The target is a DUF306 domain-containing protein from Thiopseudomonas alkaliphila, and the binder is a 69-residue minibinder.

Target sequence: MFKKIMIIAGIGLIAGCASNTKDQQPLSLEQTYQVEWIGEQPLIDRSMLTIHFGNDQRANGLAGCNNWSSNFEVDGDKIRFNAPLTTRKMCAPALMEQEQKFLKALEDVRTWRFNQQQQLELWPSSGQPIKLWLQN
Starting binder sequence: MIEMDKEDLEFLFDYILKDPELFKTYRTRKDTIIPYEGPGDDYYFEFVDTPENRKFREKLLEALKKRRQ

A model of the two together, with the target as the first chain:
């Protein structure tokens, strides 16, 4: 009677765990990533573009010339950023152009993954990703 | 003008992002509402003095005051 062999019901859930073969690294929160590529475009020499993922659904960083800030949502492999706000200082035209391309690319992001080199990729629904390294 | 540190700037940006009317005002008044980085890692909101910008500034100051509680 105390042999409650009825605990068998819990075993069914173990089969679900066996089907969990995803070997993904989680997206690191409270960490900053440094941009290397915006799609097919490398960064202007010595420019600094970053994404910090906060634990409060806030993302922020450097966009070359200005600071930027947005909210983001992550759901599995999906990620979305709101249209960012920026500070409003003026820099050289090429740096301003890169900044605009980065911020537009950020709004177009839909999914994230780590590639085989463990580089973070932020993918649009079509086209090439933003590629980033974890900032040491 | 409002003087703030980086944490206050990011808080105000989050506050603006979450309020559709503030968000619209910030985007449409870009020549008259100017946040920028100053010396010593200080940040500022500079405003052209208009009734609309005064209301916007007052909302930001009220939000900062509540944050400090």
């Amino acid at each position: 009677m105390f042999k409650k062999i009825m605990i068998i019901a819990g075993i069914g859930l173990i089969a679900g765990c066996a089907s969990n073969t995803k070997d993904q690294q989680p997206l690191s929160l409270e960490q900053t990533y440094q941009v290397e590529w915006i799609g097919e475009q490398p960064l202007i020499d010595r420019s600094m573009l970053t994404i910090h993922f906060g634990n409060d659904q806030r993302a922020n960083g450097l966009a070359g010339c200005n600071n930027w800030s947005s909210n983001f949502e992550v759901d599995g492999d999906k990620i979305r950023f709101n249209a960012p706000l920026t500070t409003r200082k003026m820099c050289a035209p090429a740096l301003m152009e890169q900044e605009q391309k980065f911020l537009k690319a950020l709004e177009d992001v839909r999914t994230w993954r780590f590639n085989q080199q463990q580089q973070l990729e932020l993918w649009p629904s079509s086209g090439q990703p933003i590629k980033l390294w974890l900032q040491n | 003008m409002i003087e703030m540190d980086k944490e206050d700037l990011e808080f105000l940006f989050d506050y603006i992002l979450k309020d559709p009317e503030l968000f619209k005002t910030y985007r449409t008044r870009k020549d008259t509402i100017i946040p920028y980085e100053g010396p010593g890692d200080d940040y500022y909101f500079e405003f052209v003095d208009t009734p609309e910008n005064r209301k916007f500034r007052e909302k930001l100051l009220e939000a900062l005051k509540k944050r400090r509680q």

The site on the target combines a strand face, with Arg58, Asn60, Asn67, Ser69, Ser70 and Asn71, and neighbouring loops, with Asp56 and the stretch from Asn82 to Lys89. Most of this surface is polar. Leu85 offers a greasy patch, while Arg58, Arg88 and Lys89 bring positive charge.

In the starting binder, helix 1 lies across much of the site. Leu9 and Phe13 rest against target Thr87, Phe13 also covers Ser69, Leu85 and Thr86, and Ile16 and Leu17 reach Leu85. Glu10 hydrogen-bonds to Ser69 and Asp14 lies against Arg58. From helix 2, Phe23 and Tyr26 cover Leu85. Lys30, Ile33 and Pro35 meet Arg88, and Tyr43 hydrogen-bonds to Asn67.

Structures and outcomes alike are computed, not measured: each reported effect rests on how a structure prediction model scores the interface. Whether any of these designs binds in reality is unknown. Each step is compared with the reference, the best design so far, which is at first the starting binder.

Step 1 combines Leu9Phe on helix 1 with Tyr26Phe on helix 2. Binding to the target after both mutations is predicted to be reduced, so the reference stays as it is. In the reference, Leu9 touches target Thr87, while Tyr26 covers Leu85 and Arg88 and its side chain hydrogen-bonds to the backbone of Thr86. Neither new side chain is placed with confidence. Phenylalanine cannot make the hydroxyl hydrogen bond of Tyr26, which may contribute, but the two mutations cannot be separated.

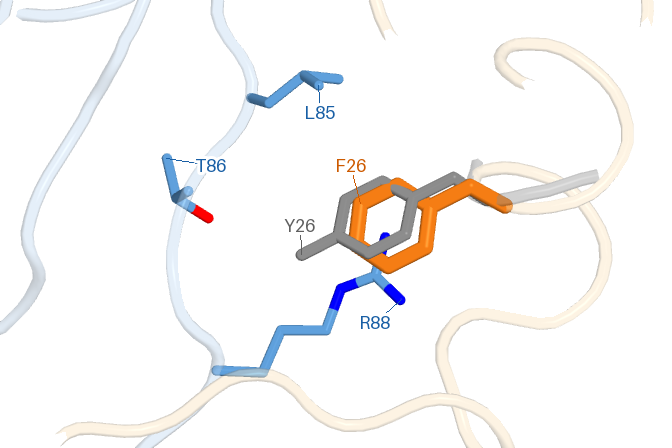
Tyr26Phe near target residues Leu85, Thr86 and Arg88, with the old side chain in gray, the new one in orange, the target's residues in blue, and the variant laid onto the earlier design's pose. These views use one predicted model apiece and draw its polar contacts as dashes; the discussion ignores those that don't recur across predictions.

Step 2 pairs Glu10Asp on helix 1 with Pro35Ala on strand 2. In simulations of the complex, this variant is predicted to bind far more favorably than the reference and replaces it. Glu10 contacts target Asn60 and hydrogen-bonds to Ser69; the shorter Asp10 only grazes both. Ala35 stays against Thr87 and keeps the backbone pairing with Arg88, though it no longer covers that residue's side chain. Nearby, binder Ile34 now rests on Arg88. The smaller alanine may ease the fit of this strand, but the gain belongs to the pair, and neither mutation can claim it alone.

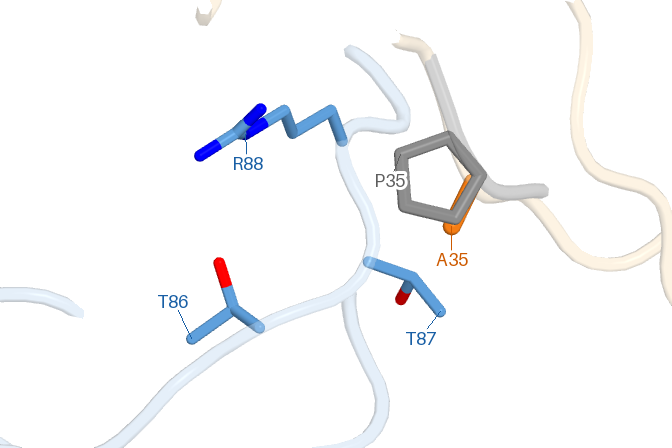
Pro35Ala on binder strand 2, shown with target residues Thr86, Thr87 and Arg88.

Step 3 tests Lys30His, in the loop after helix 2. If the binder takes on this mutation, its engagement with the target will likely be severely impaired, and the reference is kept. Lys30 lies along target Arg88, whereas His30 makes only slight contact with it. Ile34 also loses its contact with Arg88, and Tyr43 its packing on Asn67. A plausible reason is that histidine is shorter than lysine and covers less of the arginine.

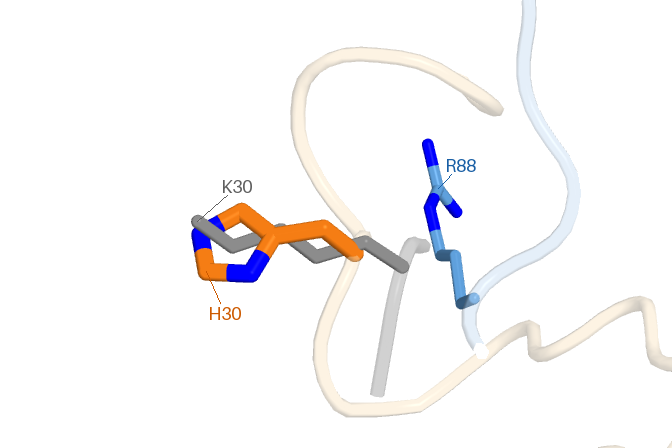
Lys30His in the binder loop, shown with target residue Arg88.

Step 4 makes Phe13Met, in the middle of helix 1. Binding to the target after Phe13Met is predicted to be greatly reduced, and the reference carries on unchanged. Phe13 spreads over target Ser69, Leu85, Thr86 and Thr87. Met13 still reaches all of these but Thr86, and Tyr43 stops packing on Asn67. Methionine is also nonpolar, so the likely loss is the broad, rigid aromatic ring.

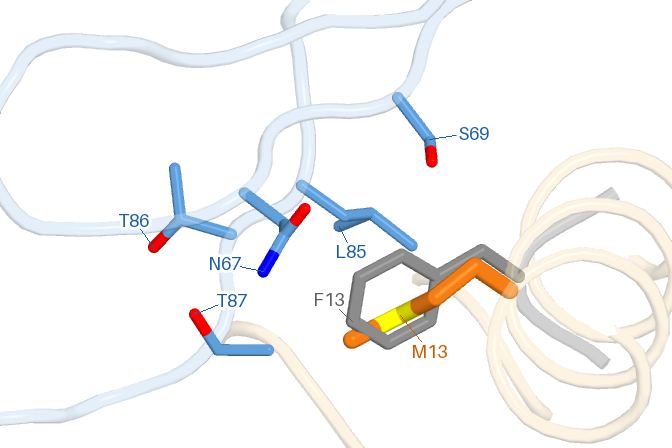
Phe13Met on binder helix 1, shown with target residues Asn67, Ser69, Leu85, Thr86 and Thr87.

Step 5 introduces Leu17Ser, one helical turn further along. In simulations of the complex, the Leu17Ser variant is predicted to bind far less favorably than the reference, which remains in place. Leu17 packs against target Ser69, Ser70 and Leu85; Ser17 only brushes Asn71 and Leu85. Serine is small and polar, so it probably leaves the greasy surface of Leu85 poorly covered.

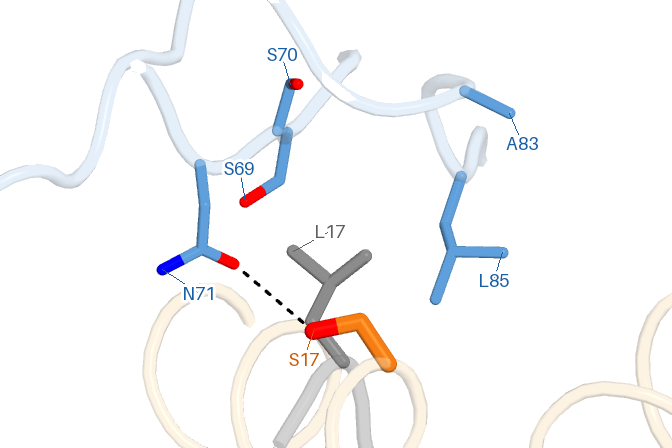
Leu17Ser on binder helix 1, shown with target residues Ser69, Ser70, Asn71, Ala83 and Leu85.

Step 6 applies Phe23Tyr on helix 2. If the binder takes on Phe23Tyr, its engagement with the target will likely be enhanced, and the variant becomes the new reference, carrying Asp10 and Ala35 as well. Phe23 packs on target Leu85. Tyr23 keeps that contact and adds a side-chain hydrogen bond to the backbone of Ala83. Leu17 also gains contact with Asn71, while Tyr43 gives up its packing on Asn67. The added hydroxyl seems to suit this spot because it finds a polar partner without costing the ring its place on Leu85.

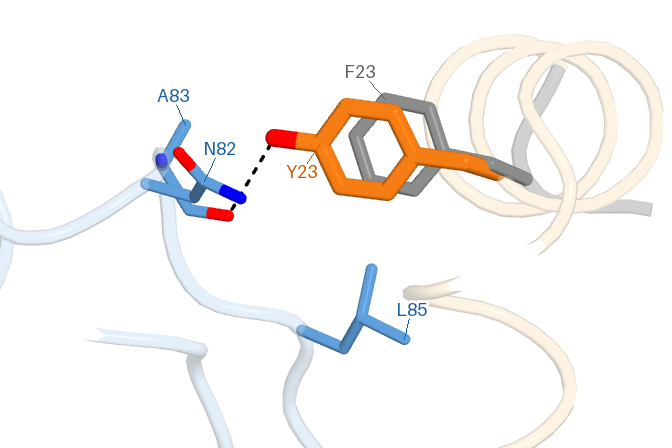
Phe23Tyr on binder helix 2, shown with target residues Asn82, Ala83 and Leu85.

Step 7 tries the same kind of change on helix 1: Phe13Tyr. Binding to the target after Phe13Tyr is predicted to be greatly reduced, so the reference stands. Tyr13 retains every packing contact of Phe13, with target Ser69, Leu85, Thr86 and Thr87, and gains hydrogen bonds to the backbone of Thr86 and Thr87. Around it, however, Leu9 loses Asn67 and Thr87, and Leu17 loses Asn71. The extra polar group may be accommodated only at the expense of these neighbours.

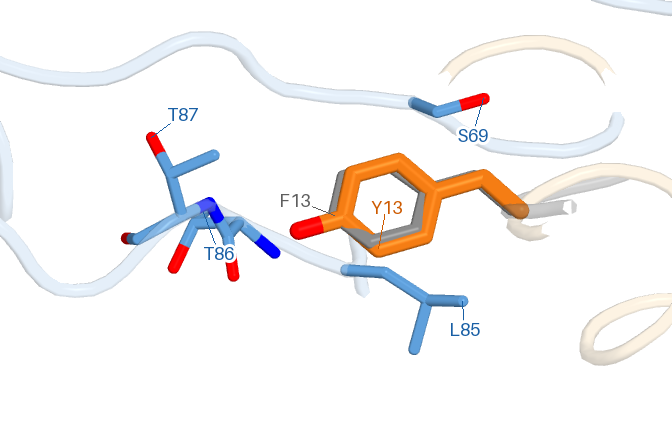
Phe13Tyr on binder helix 1, shown with target residues Ser69, Leu85, Thr86 and Thr87.

Step 8 joins Asp14Leu on helix 1 to Glu37His on strand 2. In simulations of the complex, this double variant is predicted to bind far less favorably than the reference, which is retained. Asp14 forms a salt bridge with target Arg58; Leu14 still packs on that arginine but has no polar group to offer it. Glu37 lies loosely near Asn67 and Lys89, and His37 has no steady contact. Leaving Arg58 without a polar partner is a likely factor, although the share of each mutation is unresolved.

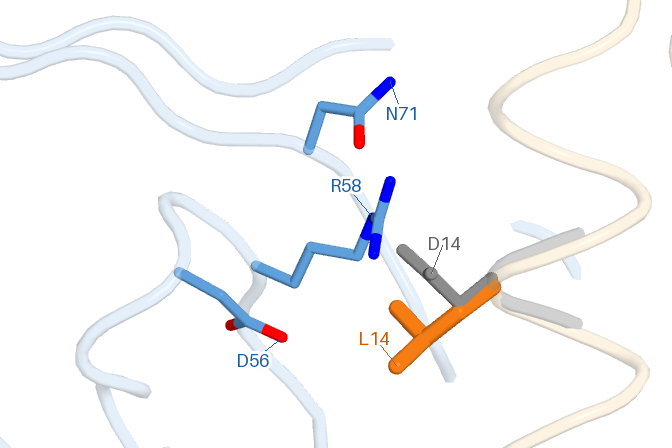
Asp14Leu on binder helix 1, shown with target residues Asp56, Arg58 and Asn71.

Step 9 cuts a large side chain down with Tyr26Ala on helix 2. If the binder takes on Tyr26Ala, its engagement with the target will likely be preserved, at about the same level; with no improvement, the reference does not change. Tyr26 covers target Leu85 and Arg88 and hydrogen-bonds to the backbone of Thr86, while Ala26 barely meets Leu85. Lys30 and Ile33 lose contacts with Arg88 too. Leu17 and Lys18 gain packing on Arg58, which may compensate, but the contacts alone do not explain so even a result.

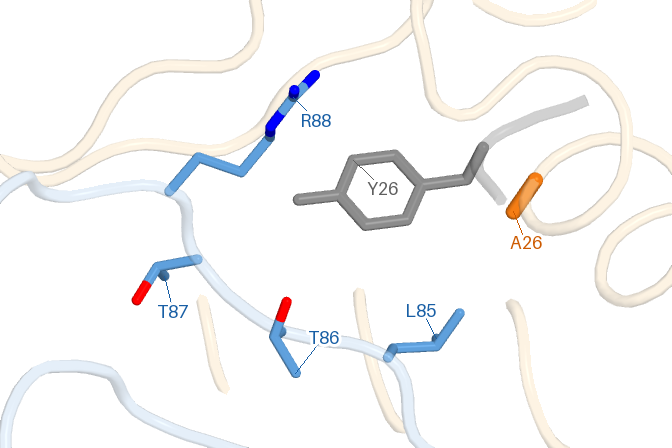
Tyr26Ala on binder helix 2, shown with target residues Leu85, Thr86, Thr87 and Arg88.

Step 10 couples Phe13Arg on helix 1 with Lys30Trp in the loop. Binding to the target after the two mutations is predicted to be greatly reduced, and the reference holds. Phe13 covers target Ser69, Leu85, Thr86 and Thr87, and Lys30 lies on Arg88; neither replacement settles into a confident position. A charged arginine is probably a poor substitute for an aromatic ring beside Leu85, but the effect of Trp30 cannot be told apart.

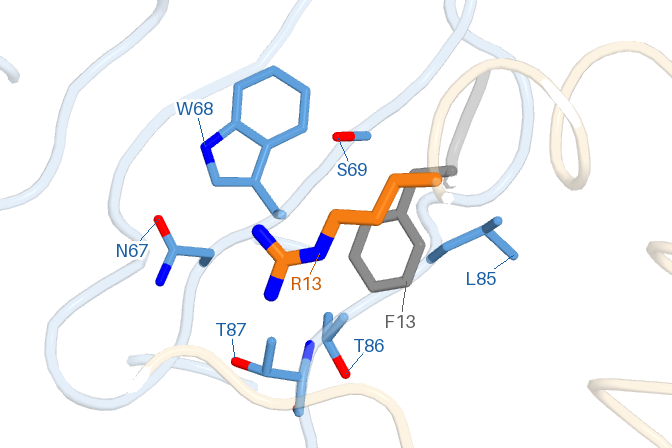
Phe13Arg, laid onto the earlier design's pose, with target residues Asn67, Trp68, Ser69, Leu85, Thr86 and Thr87.

Step 11 brings together Leu17Pro on helix 1 and Ala35His on strand 2. In simulations of the complex, the variant is predicted to bind far less favorably than the reference, which is kept. Leu17 packs on target Ser69, Ser70, Asn71 and Leu85, while Ala35 touches Thr87 and pairs through its backbone with Arg88. Neither new residue is placed reliably. Proline tends to disrupt helices, a probable contributor, though His35 may add to the loss.

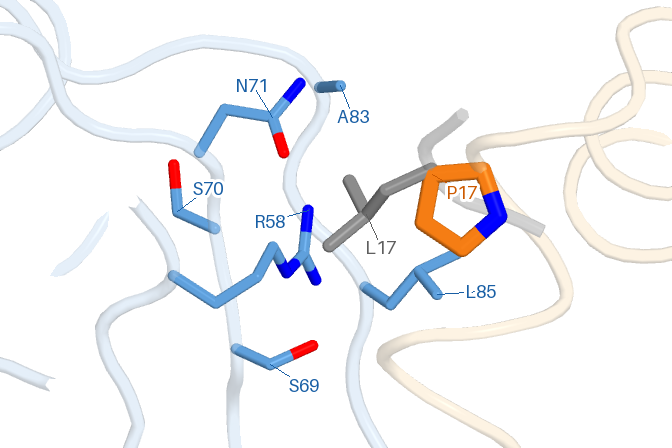
Leu17Pro on binder helix 1, shown with target residues Arg58, Ser69, Ser70, Asn71, Ala83 and Leu85.

Step 12 returns to position 10 with Asp10Tyr. If the binder takes on Asp10Tyr, its engagement with the target will likely be impaired, and the reference persists. Asp10 only skims target Asn60 and Ser69. Tyr10 does much more: it packs on Asn60 and Asn67 and hydrogen-bonds to Asn67 and to the backbone of Gly61. These added contacts do not explain the predicted loss.

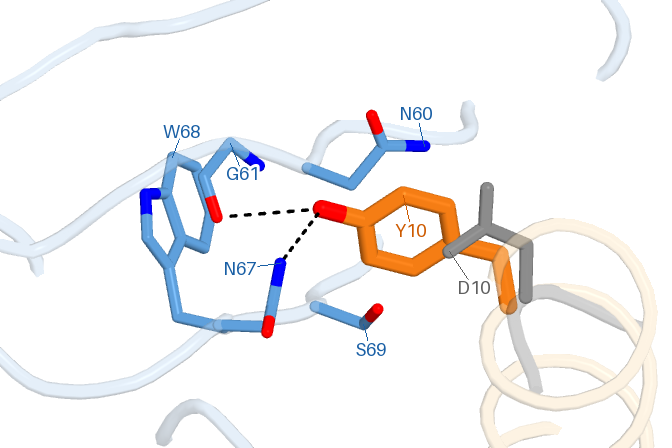
Asp10Tyr on binder helix 1, shown with target residues Asn60, Gly61, Asn67, Trp68 and Ser69.

Step 13 makes Asp14Ser on helix 1. Binding to the target after Asp14Ser is predicted to be improved, and this variant becomes the reference, now holding Asp10, Ser14, Tyr23 and Ala35. Ser14 exchanges the salt bridge with target Arg58 for a hydrogen bond. Elsewhere, the backbones of Leu17 and Lys30 gain hydrogen bonds to Asn71 and Arg88. Serine stays polar enough to satisfy Arg58, and the new backbone bonds may offset the lost charge pairing.

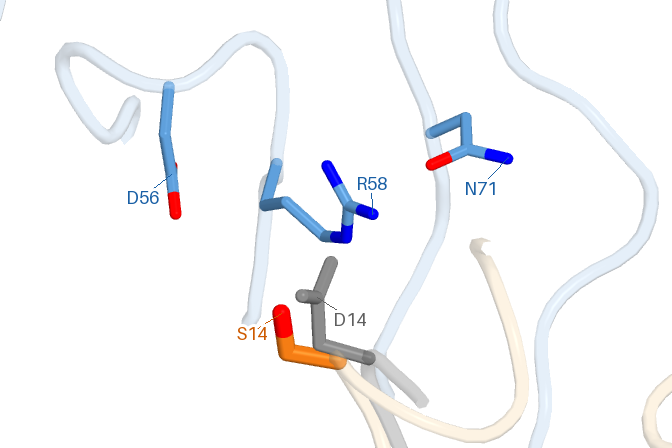
Asp14Ser on binder helix 1, shown with target residues Asp56, Arg58 and Asn71.

Step 14 sets Leu17His on helix 1 alongside Tyr43Glu on strand 3. In simulations of the complex, this variant is predicted to bind far less favorably than the reference, which stays. His17 keeps packing on target Ser69, Ser70, Asn71 and Leu85 and hydrogen-bonds to Arg58 and the backbone of Ala83, but the backbone bond to Asn71 is gone. Glu43 still hydrogen-bonds to Asn67, as Tyr43 does. Ala35 loses both its contact with Thr87 and its pairing with Arg88. Histidine's polarity may fit poorly against Leu85, but the two mutations remain entangled.

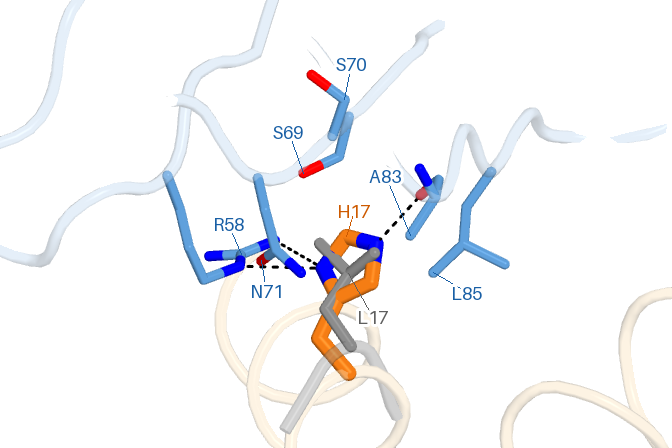
Leu17His on binder helix 1, shown with target residues Arg58, Ser69, Ser70, Asn71, Ala83 and Leu85.

Step 15 places Lys6Tyr near the start of helix 1. If the binder takes on Lys6Tyr, its engagement with the target will likely be preserved, at about the same level, and the reference is not replaced. Lys6 hardly meets target Asn60 and Asn67, while Tyr6 hydrogen-bonds to Asn60. Lys30 loses its backbone bond to Arg88, which may cancel the benefit.

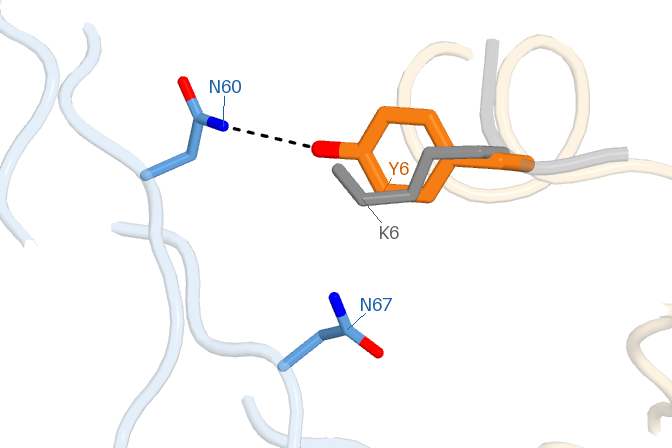
Lys6Tyr on binder helix 1, shown with target residues Asn60 and Asn67.

Step 16 unites Leu17Gln on helix 1 with Tyr26Phe on helix 2. Binding to the target after both mutations is predicted to be greatly reduced, leaving the reference as it was. Leu17 packs across target Arg58, Ser69, Ser70, Asn71 and Leu85, and Tyr26 covers Leu85 and Arg88 while bonding to the backbone of Thr86. Neither new side chain has a dependable position. Polar glutamine is probably a weak match for Leu85, but Phe26 may share responsibility.

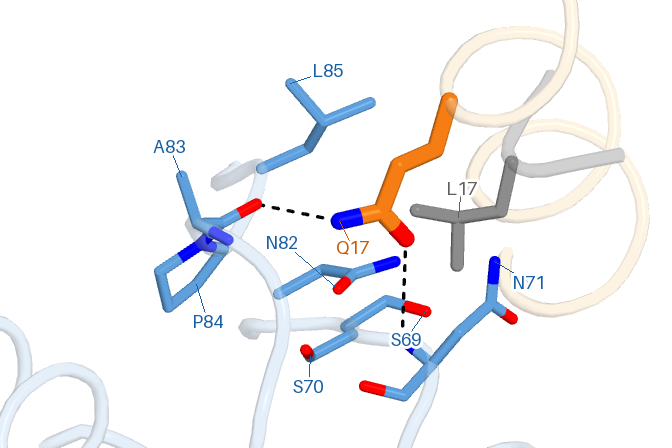
Leu17Gln on binder helix 1, shown with target residues Ser69, Ser70, Asn71, Asn82, Ala83, Pro84 and Leu85.

Step 17 exchanges one positive residue for another with Arg27Lys on helix 2. In simulations of the complex, the Arg27Lys variant is predicted to bind less favorably than the reference, which is again retained. Lys27 still packs on target Leu85 and gains a hydrogen bond to the backbone of Pro84. Meanwhile Tyr23 loses its bond to the backbone of Ala83, and the backbones of Leu17 and Lys30 lose theirs to Asn71 and Arg88. The charge is unchanged, so these losses nearby are the likelier reason.

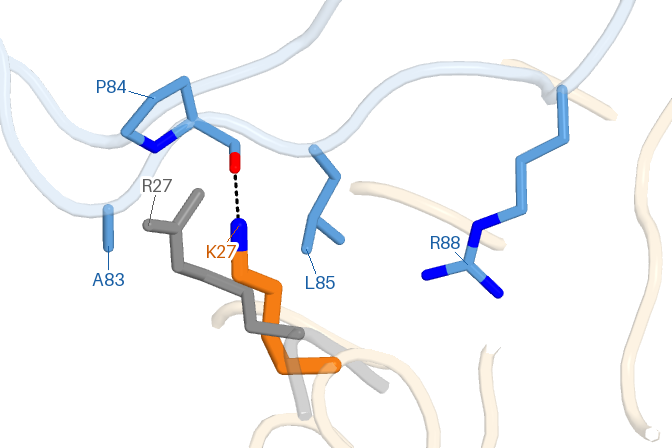
Arg27Lys on binder helix 2, shown with target residues Ala83, Pro84, Leu85 and Arg88.

The overall best design is the one from step 13, which carries Glu10Asp, Asp14Ser, Phe23Tyr and Pro35Ala. It is predicted to bind far better than the starting binder, with a confidently modelled interface.

Final binder sequence: MIEMDKEDLDFLFSYILKDPELYKTYRTRKDTIIAYEGPGDDYYFEFVDTPENRKFREKLLEALKKRRQ

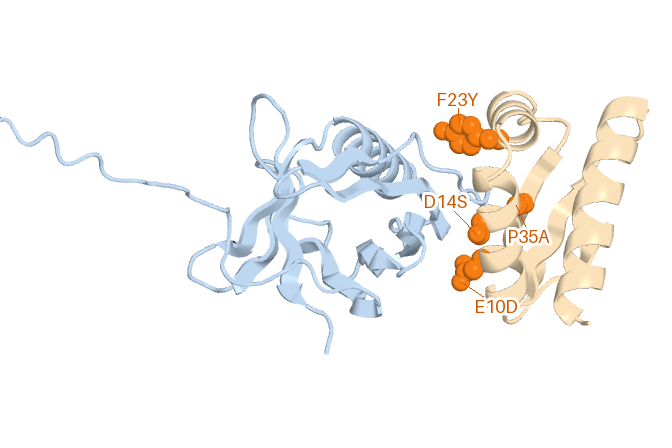
The whole final complex, with the target in pale blue, the binder in pale orange, and the side chains that differ from the start as orange spheres.

For this target, the predictions favor a nonpolar core on helix 1. Position 13 calls for phenylalanine: methionine and tyrosine are each predicted to fare far worse alone, and arginine does so alongside another mutation. Position 17 calls for leucine over Ser69, Ser70, Asn71 and Leu85; serine alone is predicted to be far worse, and proline, histidine and glutamine all fall short in combinations.

At the edges of that core, polar groups help where they find a partner. Tyrosine at 23 covers Leu85 and reaches the backbone of Ala83, and serine at 14 satisfies Arg58, whereas leucine there appears only in a losing pair. Lysine at 30 is favored over histidine beside Arg88, and arginine at 27 over lysine. Alanine at 35 and aspartate at 10 arrive together, so their separate merits are unknown, but tyrosine at 10 looks worse than aspartate. Positions 6 and 26 seem more forgiving, since Lys6Tyr and Tyr26Ala are predicted to change little.

What to avoid, on these predictions, is polarity or lost bulk in the helix 1 core, and the assumption that more contacts mean better binding: tyrosine at 10 and at 13 both add hydrogen bonds, yet both are predicted to weaken the interface.